# Mutations in a minibinder against a Pseudomonadota DUF4373 domain-containing protein

The target is a DUF4373 domain-containing protein from Pseudomonadota.

Target sequence: MDEYNKNRKDIHILNGKLFYNIEIFGDYLAQREKYKSHKGLDAVHFYLVCKYGWLPSVARSLSFDDLNFLLAEEMHGWTLPPEAR

Starting binder: SLKSIDELIEMAESLLKFLDESAAKDEANAKTPAEKKEARERAPRIAEDKDDLYIILNHLESYKAGVIPYVDKAFIQQVLYRYKPYVIFQFSN

Backbone model:
């Protein structure tokens, strides 16, 4: 694999890993908040709807950048559980 | 609000330094069995964070060196801001 392709492959893998972290954090939120019908990204959206009083369409339209910004403080010090590694 | 390439490199390097210091602190200061267990659990997490930061740093340096023609600065900046609370405390006067 040449240097150019390795570089862009690594960035795509990193982006996917960080999005996966958001989904697993949603599972953590579902457990913490005792959601019965929400997991993963859906739980993240539902949490933000409840917290800020947004319409669900607003929460579902948030970019990956917006989600990271909004969750940064709560995810501080949080790490993937062993079963999700 | 979008940082320059050099500022993003500086952020990544500062975060790497902070993680190295955190690992060294864990090794030096863990005394009780509970503290030692926590340090052992943090070590692989620190290693993963460092791997991510080295990928980012190599990406930014590759752009400066002309190896790659494009960098998504907004994406890189948002990834680095995930670690921002650590950096803020390091840069306090």
């Amino acid at each position: 694999m040449d240097e150019y392709n390795k570089n862009r492959k690594d960035i795509h893998i990193l982006n996917g890993k960080l999005f996966y972290n958001i989904e697993i954090f949603g599972d953590y939120l579902a457990q913490r908040e005792k959601y019965k019908s929400h997991k993963g990204l859906d739980a993240v959206h539902f949490y933000l709807v409840c917290k800020y009083g947004w319409l669900p369409s607003v929460a579902r339209s948030l970019s990956f950048d917006d989600l990271n910004f909004l969750l940064a403080e709560e995810m501080h010090g949080w790490t993937l559980p062993p079963e999700a590694r | 609000s979008l940082k320059s390439i050099d500022e993003l490199i500086e952020m990544a390097e500062s975060l790497l330094k902070f993680l190295d210091e955190s690992a060294a602190k864990d090794e030096a200061n863990a005394k009780t069995p509970a503290e030692k267990k926590e340090a052992r659990e943090r070590a692989p997490r620190i290693a993963e964070d460092k791997d991510d930061l080295y990928i980012i740093l190599n990406h930014l340096e590759s752009y400066k060196a002309g190896v790659i023609p494009y960098v998504d600065k907004a994406f890189i900046q948002q990834v680095l801001y995930r670690y921002k609370p650590y950096v803020i405390f390091q840069f306090s006067n």

All structures and effects on binding described here are computed predictions, not measurements.

## Helices 2 and 3 and their connecting loop

The binder mutant E48A/A74Q underperforms the starting design, its parent, in silico. Ala48 on helix 2 cannot keep the glutamate's salt bridge to target Arg85, while Ala74 on helix 3 has no stable contact to lose. Charge loss may be responsible, but the mutant cannot be placed reliably.

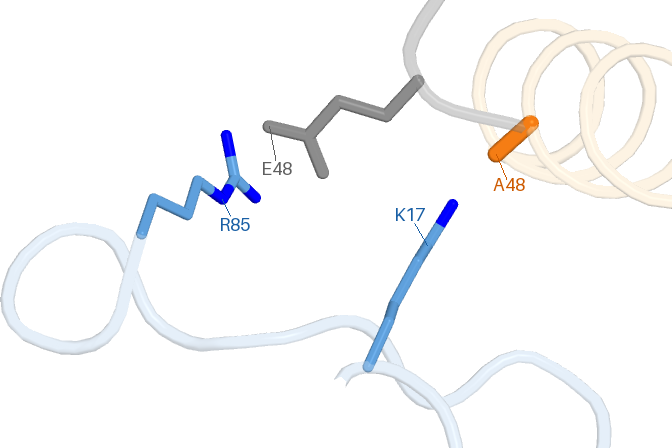
E48A near target Lys17 and Arg85, with the old side chain gray, the new one orange and target residues blue. Here and below, any dashes link polar atoms that lie close in one sampled model; a bond that most other predictions lack is treated as absent in the text.

R45L/P69I/Y86N also underperforms. In the parent, Arg45 hydrogen-bonds to target Thr79, loop residue Pro69 rests on target Tyr4, and Tyr86 meets target His76. With all three replaced and the binding mode uncertain, no single cause emerges.

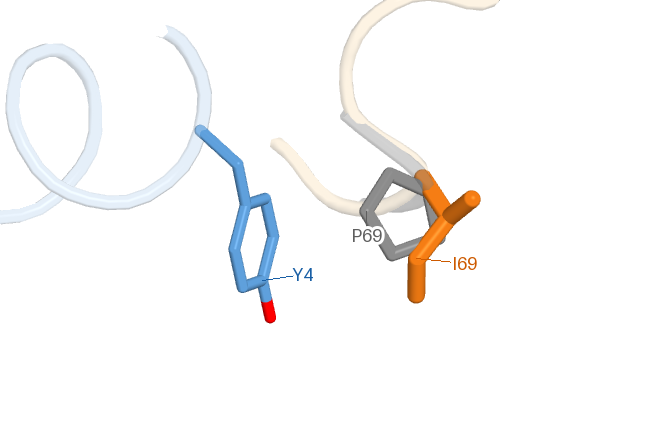
P69I beside target Tyr4, overlaid on the parent's pose.

E48V/S62G/A74L performs about level with the parent, which is retained. The mutant gives up the side chains that pair with target Arg85 and hydrogen-bond to target Asn7. Its placement is uncertain, and the contacts do not explain the tolerance.

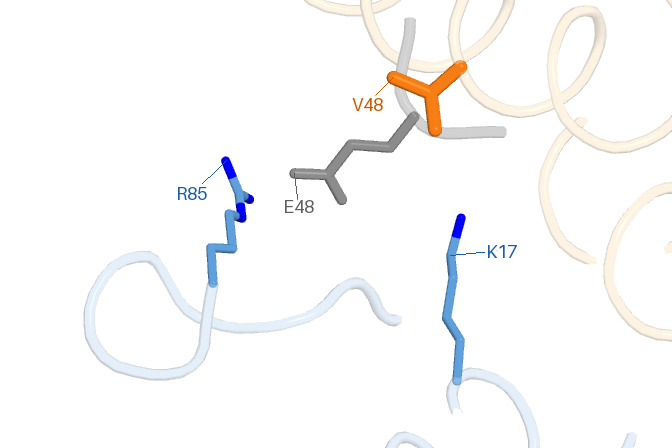
E48V near target Lys17 and Arg85.

With S62A/Y86I, the design underperforms. Ala62 lacks the hydroxyl that bonds to target Asn7, and Ile86 removes the ring beside target His76. No dependable pose results, and neither loss can be singled out.

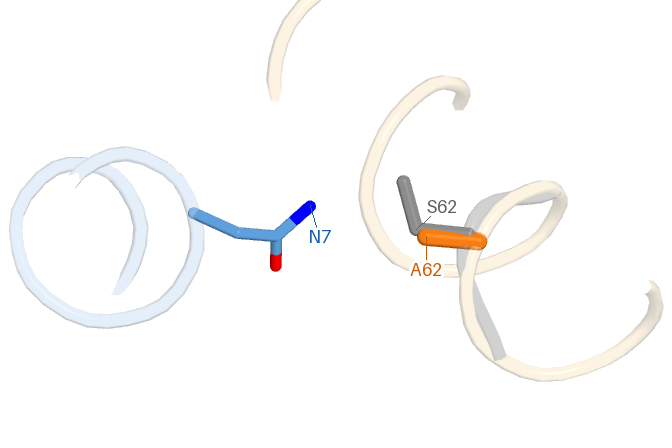
S62A beside target Asn7, overlaid on the parent's pose.

## Contacts toward the target's C-terminus

R45G/R82A roughly matches the parent and is not carried forward. The binder shifts, Gly45 only grazes target Arg85, and Ala82 loses the arginine's contact with target Met75. Relief of repulsion between binder Arg45 and target Arg85 may offset the lost contacts.

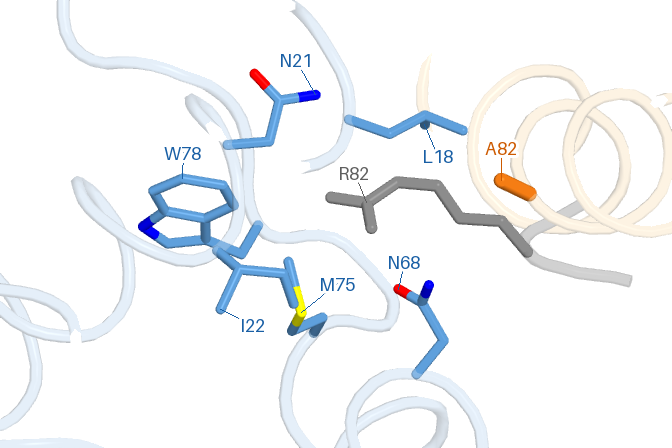
R82A with target Leu18, Asn21, Ile22, Asn68, Met75 and Trp78.

Y86R makes little difference in silico and is set aside. The binder adopts another pose, in which Arg86 has no stable partner. The tyrosine's contact with target His76 therefore seems dispensable.

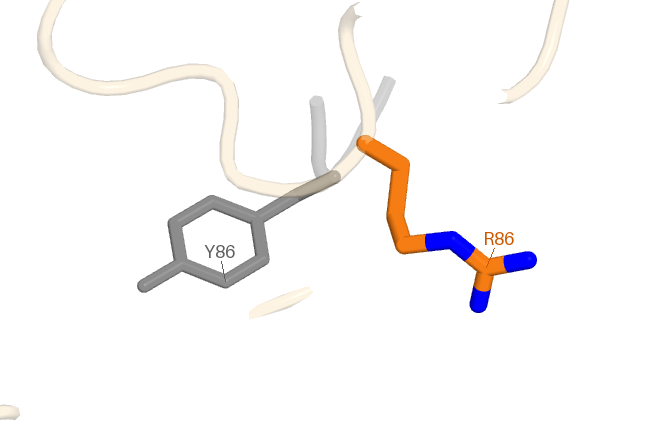
Y86R, with the parent overlaid on the new pose and no target residue close enough to draw.

R45K/E48D/D52I underperforms the parent. Lys45 and Asp48 keep their charges with less reach, while Ile52 cannot form the aspartate's salt bridge to target Lys17. Poorer charge pairing is plausible, although the pose is unresolved.

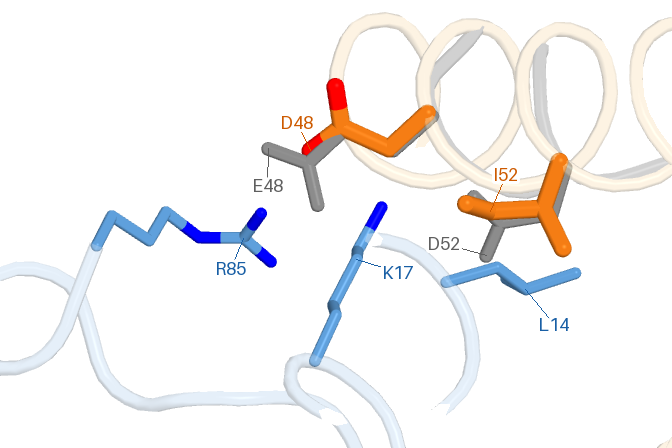
D52I and E48D with target Leu14, Lys17 and Arg85, overlaid on the parent's pose.

## The central faces of helices 2 and 3

The mutant E48W/H59F underperforms too. Trp48 removes the acid facing target Arg85. Phe59 keeps a ring but cannot make the histidine's side-chain hydrogen bond to target Asn7. Either loss could matter, as no reliable complex is predicted.

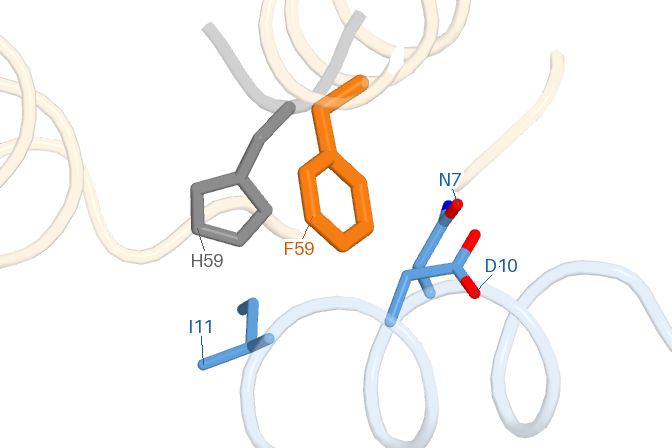
H59F with target Asn7, Asp10 and Ile11.

F75G/I76R/R82G on helix 3 underperforms in silico. The glycines strip away side chains lying against target Asn15 and Met75, and Arg76 puts a charge where isoleucine brushes target Ile11. Glycine may also loosen the helix, but the mutant's placement is too uncertain to tell.

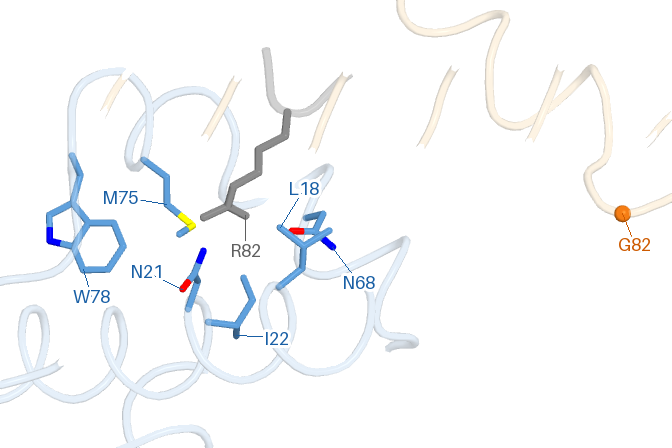
R82G with target Leu18, Asn21, Ile22, Asn68, Met75 and Trp78, overlaid on the parent's pose.

For E48D/D52Y/I68R, the result is underperformance. The mutations shorten one acid, remove the one paired with target Lys17, and charge a loop position that rests against target Tyr4 and Asn7. Without a trustworthy pose, their effects cannot be separated.

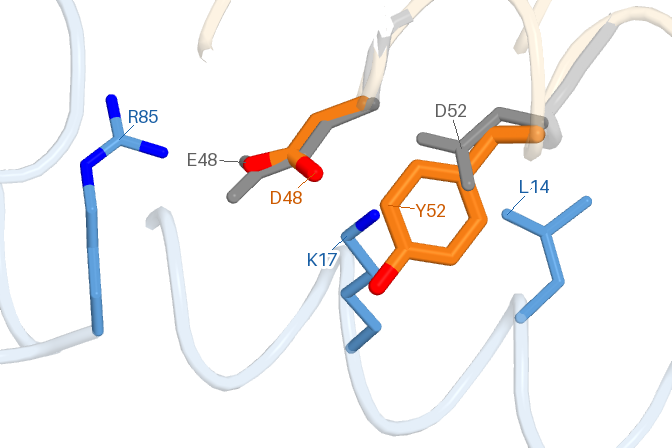
D52Y and E48D with target Leu14, Lys17 and Arg85, overlaid on the parent's pose.

E48V alone underperforms and leaves the binding mode uncertain. Valine cannot pair with target Arg85, which suggests that the salt bridge helps. The level result of E48V/S62G/A74L shows, however, that this cost depends on the surrounding sequence.

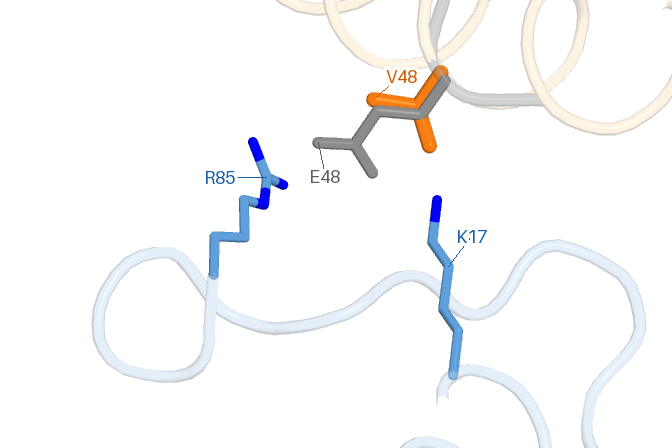
E48V with target Lys17 and Arg85.

Q78H performs on a par with the parent and is not adopted. Gln78 lies against target Asp65, whereas His78 hydrogen-bonds to target Asn68 and touches target Ala72. This looks like an even exchange of contacts.

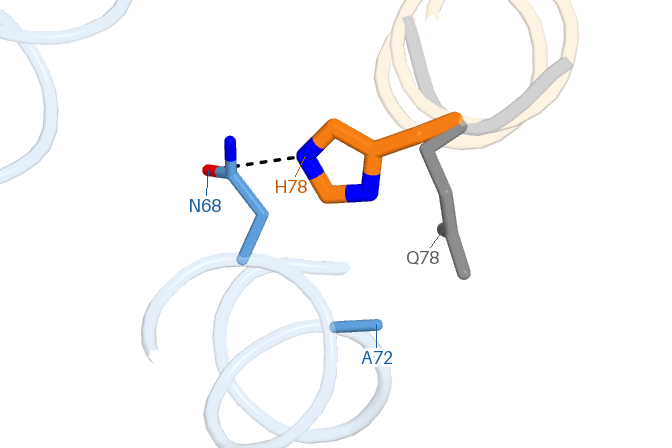
Q78H with target Asn68 and Ala72, the parent overlaid on the new pose.

D52E/Y86A underperforms, with no settled pose. Glu52 keeps its charge, but its extra length may fit poorly by target Leu14 and Lys17. Ala86 also removes the ring at target His76, so the cause remains open.

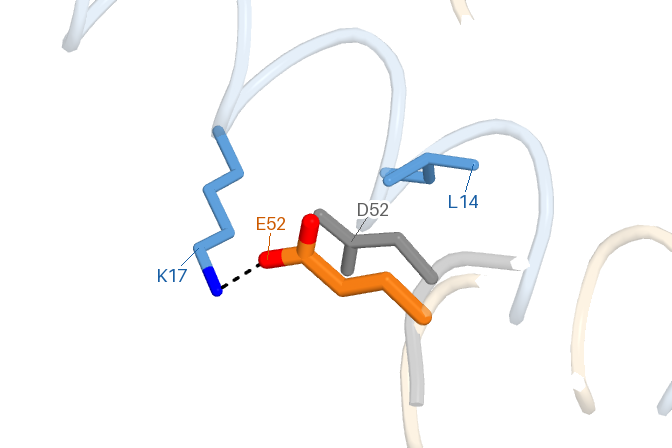
D52E with target Leu14 and Lys17.

## The edges of the interface

R45W/R82A outperforms the starting design in silico and becomes the parent. Trp45 gives up the hydrogen bond to target Thr79, lies against target Pro82 and Arg85, and bonds to Arg85 through a backbone group. Ala82 only skims target Leu18 and Asn21, while binder Ile55 and Phe75 gain contact with target Leu14. Because R45G/R82A is neutral, the advantage points to tryptophan, probably for offering a broad surface without a repelling charge.

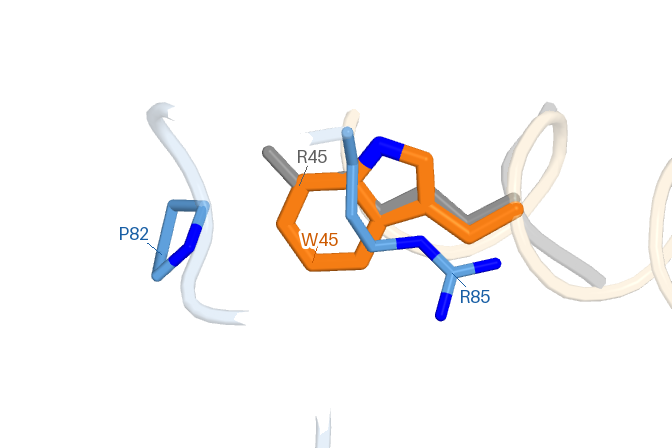
R45W with target Pro82 and Arg85, the parent overlaid on the new pose.

I68M/F89H leaves performance about unchanged, and the parent stays. Met68 keeps the loop's contacts with target Tyr4 and Asn7 and extends to target Arg8, to no evident benefit. Neither Phe89 nor His89 engages the target steadily in this comparison.

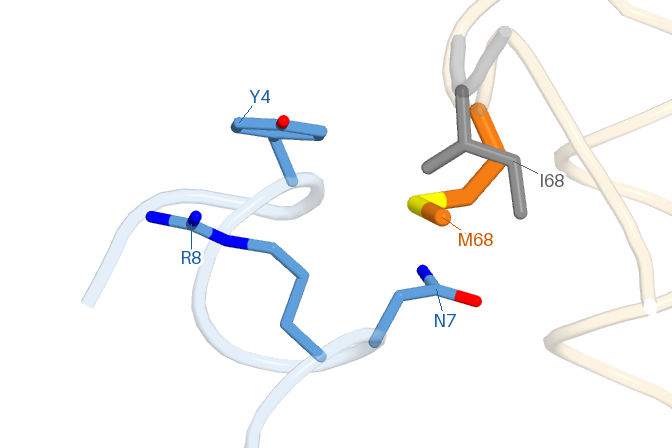
I68M with target Tyr4, Asn7 and Arg8.

## Helix 3 and the neighboring face of helix 2

P85V/Y86F/S92A outperforms the parent and replaces it. As the binder shifts, position 85 moves from target Gly77 and Thr79 to target Ala72. Tyr86, which in this parent hydrogen-bonds to target Arg85, gives way to a phenylalanine nestled among target Asn21, Ile22, Met75 and Trp78. Ala92 just reaches target His76, and binder His59 and Ser62 lose their hydrogen bonds to target Asn7. Burial of a nonpolar ring and a more regular helix without proline are plausible gains, but neither is isolated.

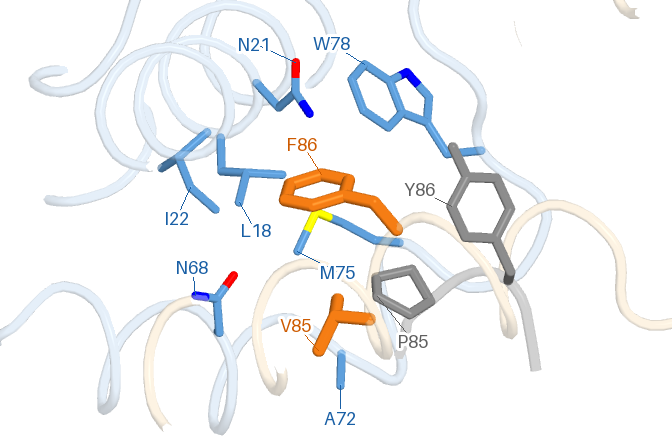
Y86F and P85V with target Leu18, Asn21, Ile22, Asn68, Ala72, Met75 and Trp78, the parent overlaid on the new pose.

F89A outperforms this parent in turn and is kept. In the shifted pose, Phe89 touches target Ala72 and His76 and shares a backbone hydrogen bond with target Gly77. Ala89 sits against target Met75, and binder Gln90 gains hydrogen bonds to the backbone of target Trp78 and Leu80, although Phe86 loses touch with that tryptophan. The smaller side chain probably lets helix 3 approach the target loop more closely.

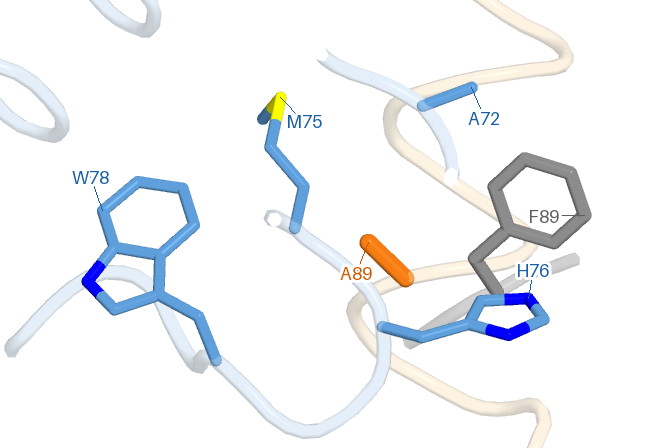
F89A with target Ala72, Met75, His76 and Trp78.

With H59Y/Y83L, the design outperforms its parent, and both mutations are retained. His59 touches target Tyr4, Asn7 and Ile11; Tyr59 covers target Asn7, Arg8 and Ile11 and makes a backbone-mediated hydrogen bond with Asn7. Leu83 keeps the tyrosine's contact with target Leu18 but not Leu14. Binder Glu48 and Asp49 gain salt bridges to target Arg85. The larger ring and trimmer aliphatic side chain may seat the helices better, though their shares are unknown.

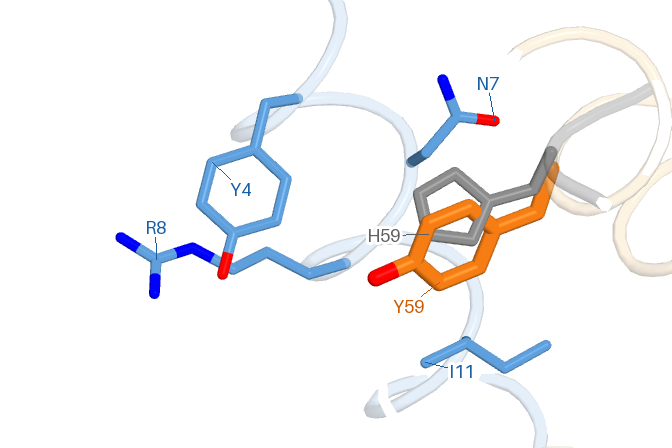
H59Y with target Tyr4, Asn7, Arg8 and Ile11.

## The interface as a whole

The best design carries R45W/H59Y/R82A/Y83L/P85V/Y86F/F89A/S92A. It outperforms the starting binder by a wide margin in silico, and its interface is predicted with confidence.

Final binder: SLKSIDELIEMAESLLKFLDESAAKDEANAKTPAEKKEARERAPWIAEDKDDLYIILNYLESYKAGVIPYVDKAFIQQVLYALKVFVIAQFAN

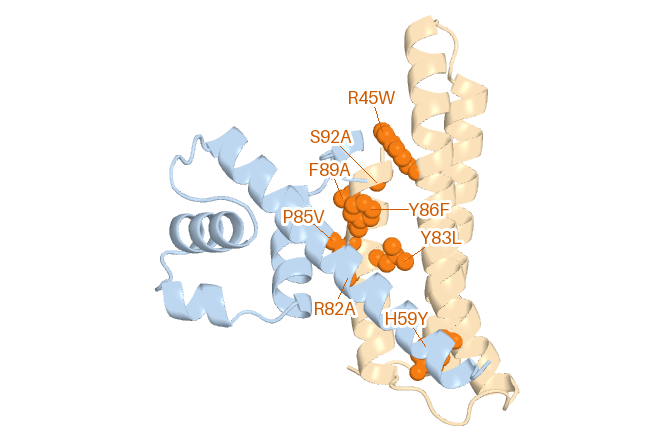
The final complex, with the target pale blue, the binder pale orange and side chains that differ from the start as orange spheres.

On binder helix 2, the predictions favor tryptophan at 45 against target Pro82 and Arg85, and acids at 48, 49 and 52 facing target Lys17 and Arg85. Binder Ile55, Ile56 and Tyr59 supply nonpolar and aromatic surface along the target helix from Asn7 to Leu14.

On helix 3, they favor nonpolar side chains of suitable size: Phe75 and Val79 near target Asn15, Ala82 and Leu83 at target Leu18, Val85 at target Ala72, and Phe86 by target Asn21 and Trp78. A small residue at 89 appears to let Gln90 reach the target loop's backbone.

The predictions argue against bulk at 89, arginine at 45 beside target Arg85, and, in most contexts, replacing Glu48. More tentatively, since these changes occur only in combinations, they discourage replacing Asp52, putting arginine at 68 or 76, and introducing glycines into helix 3.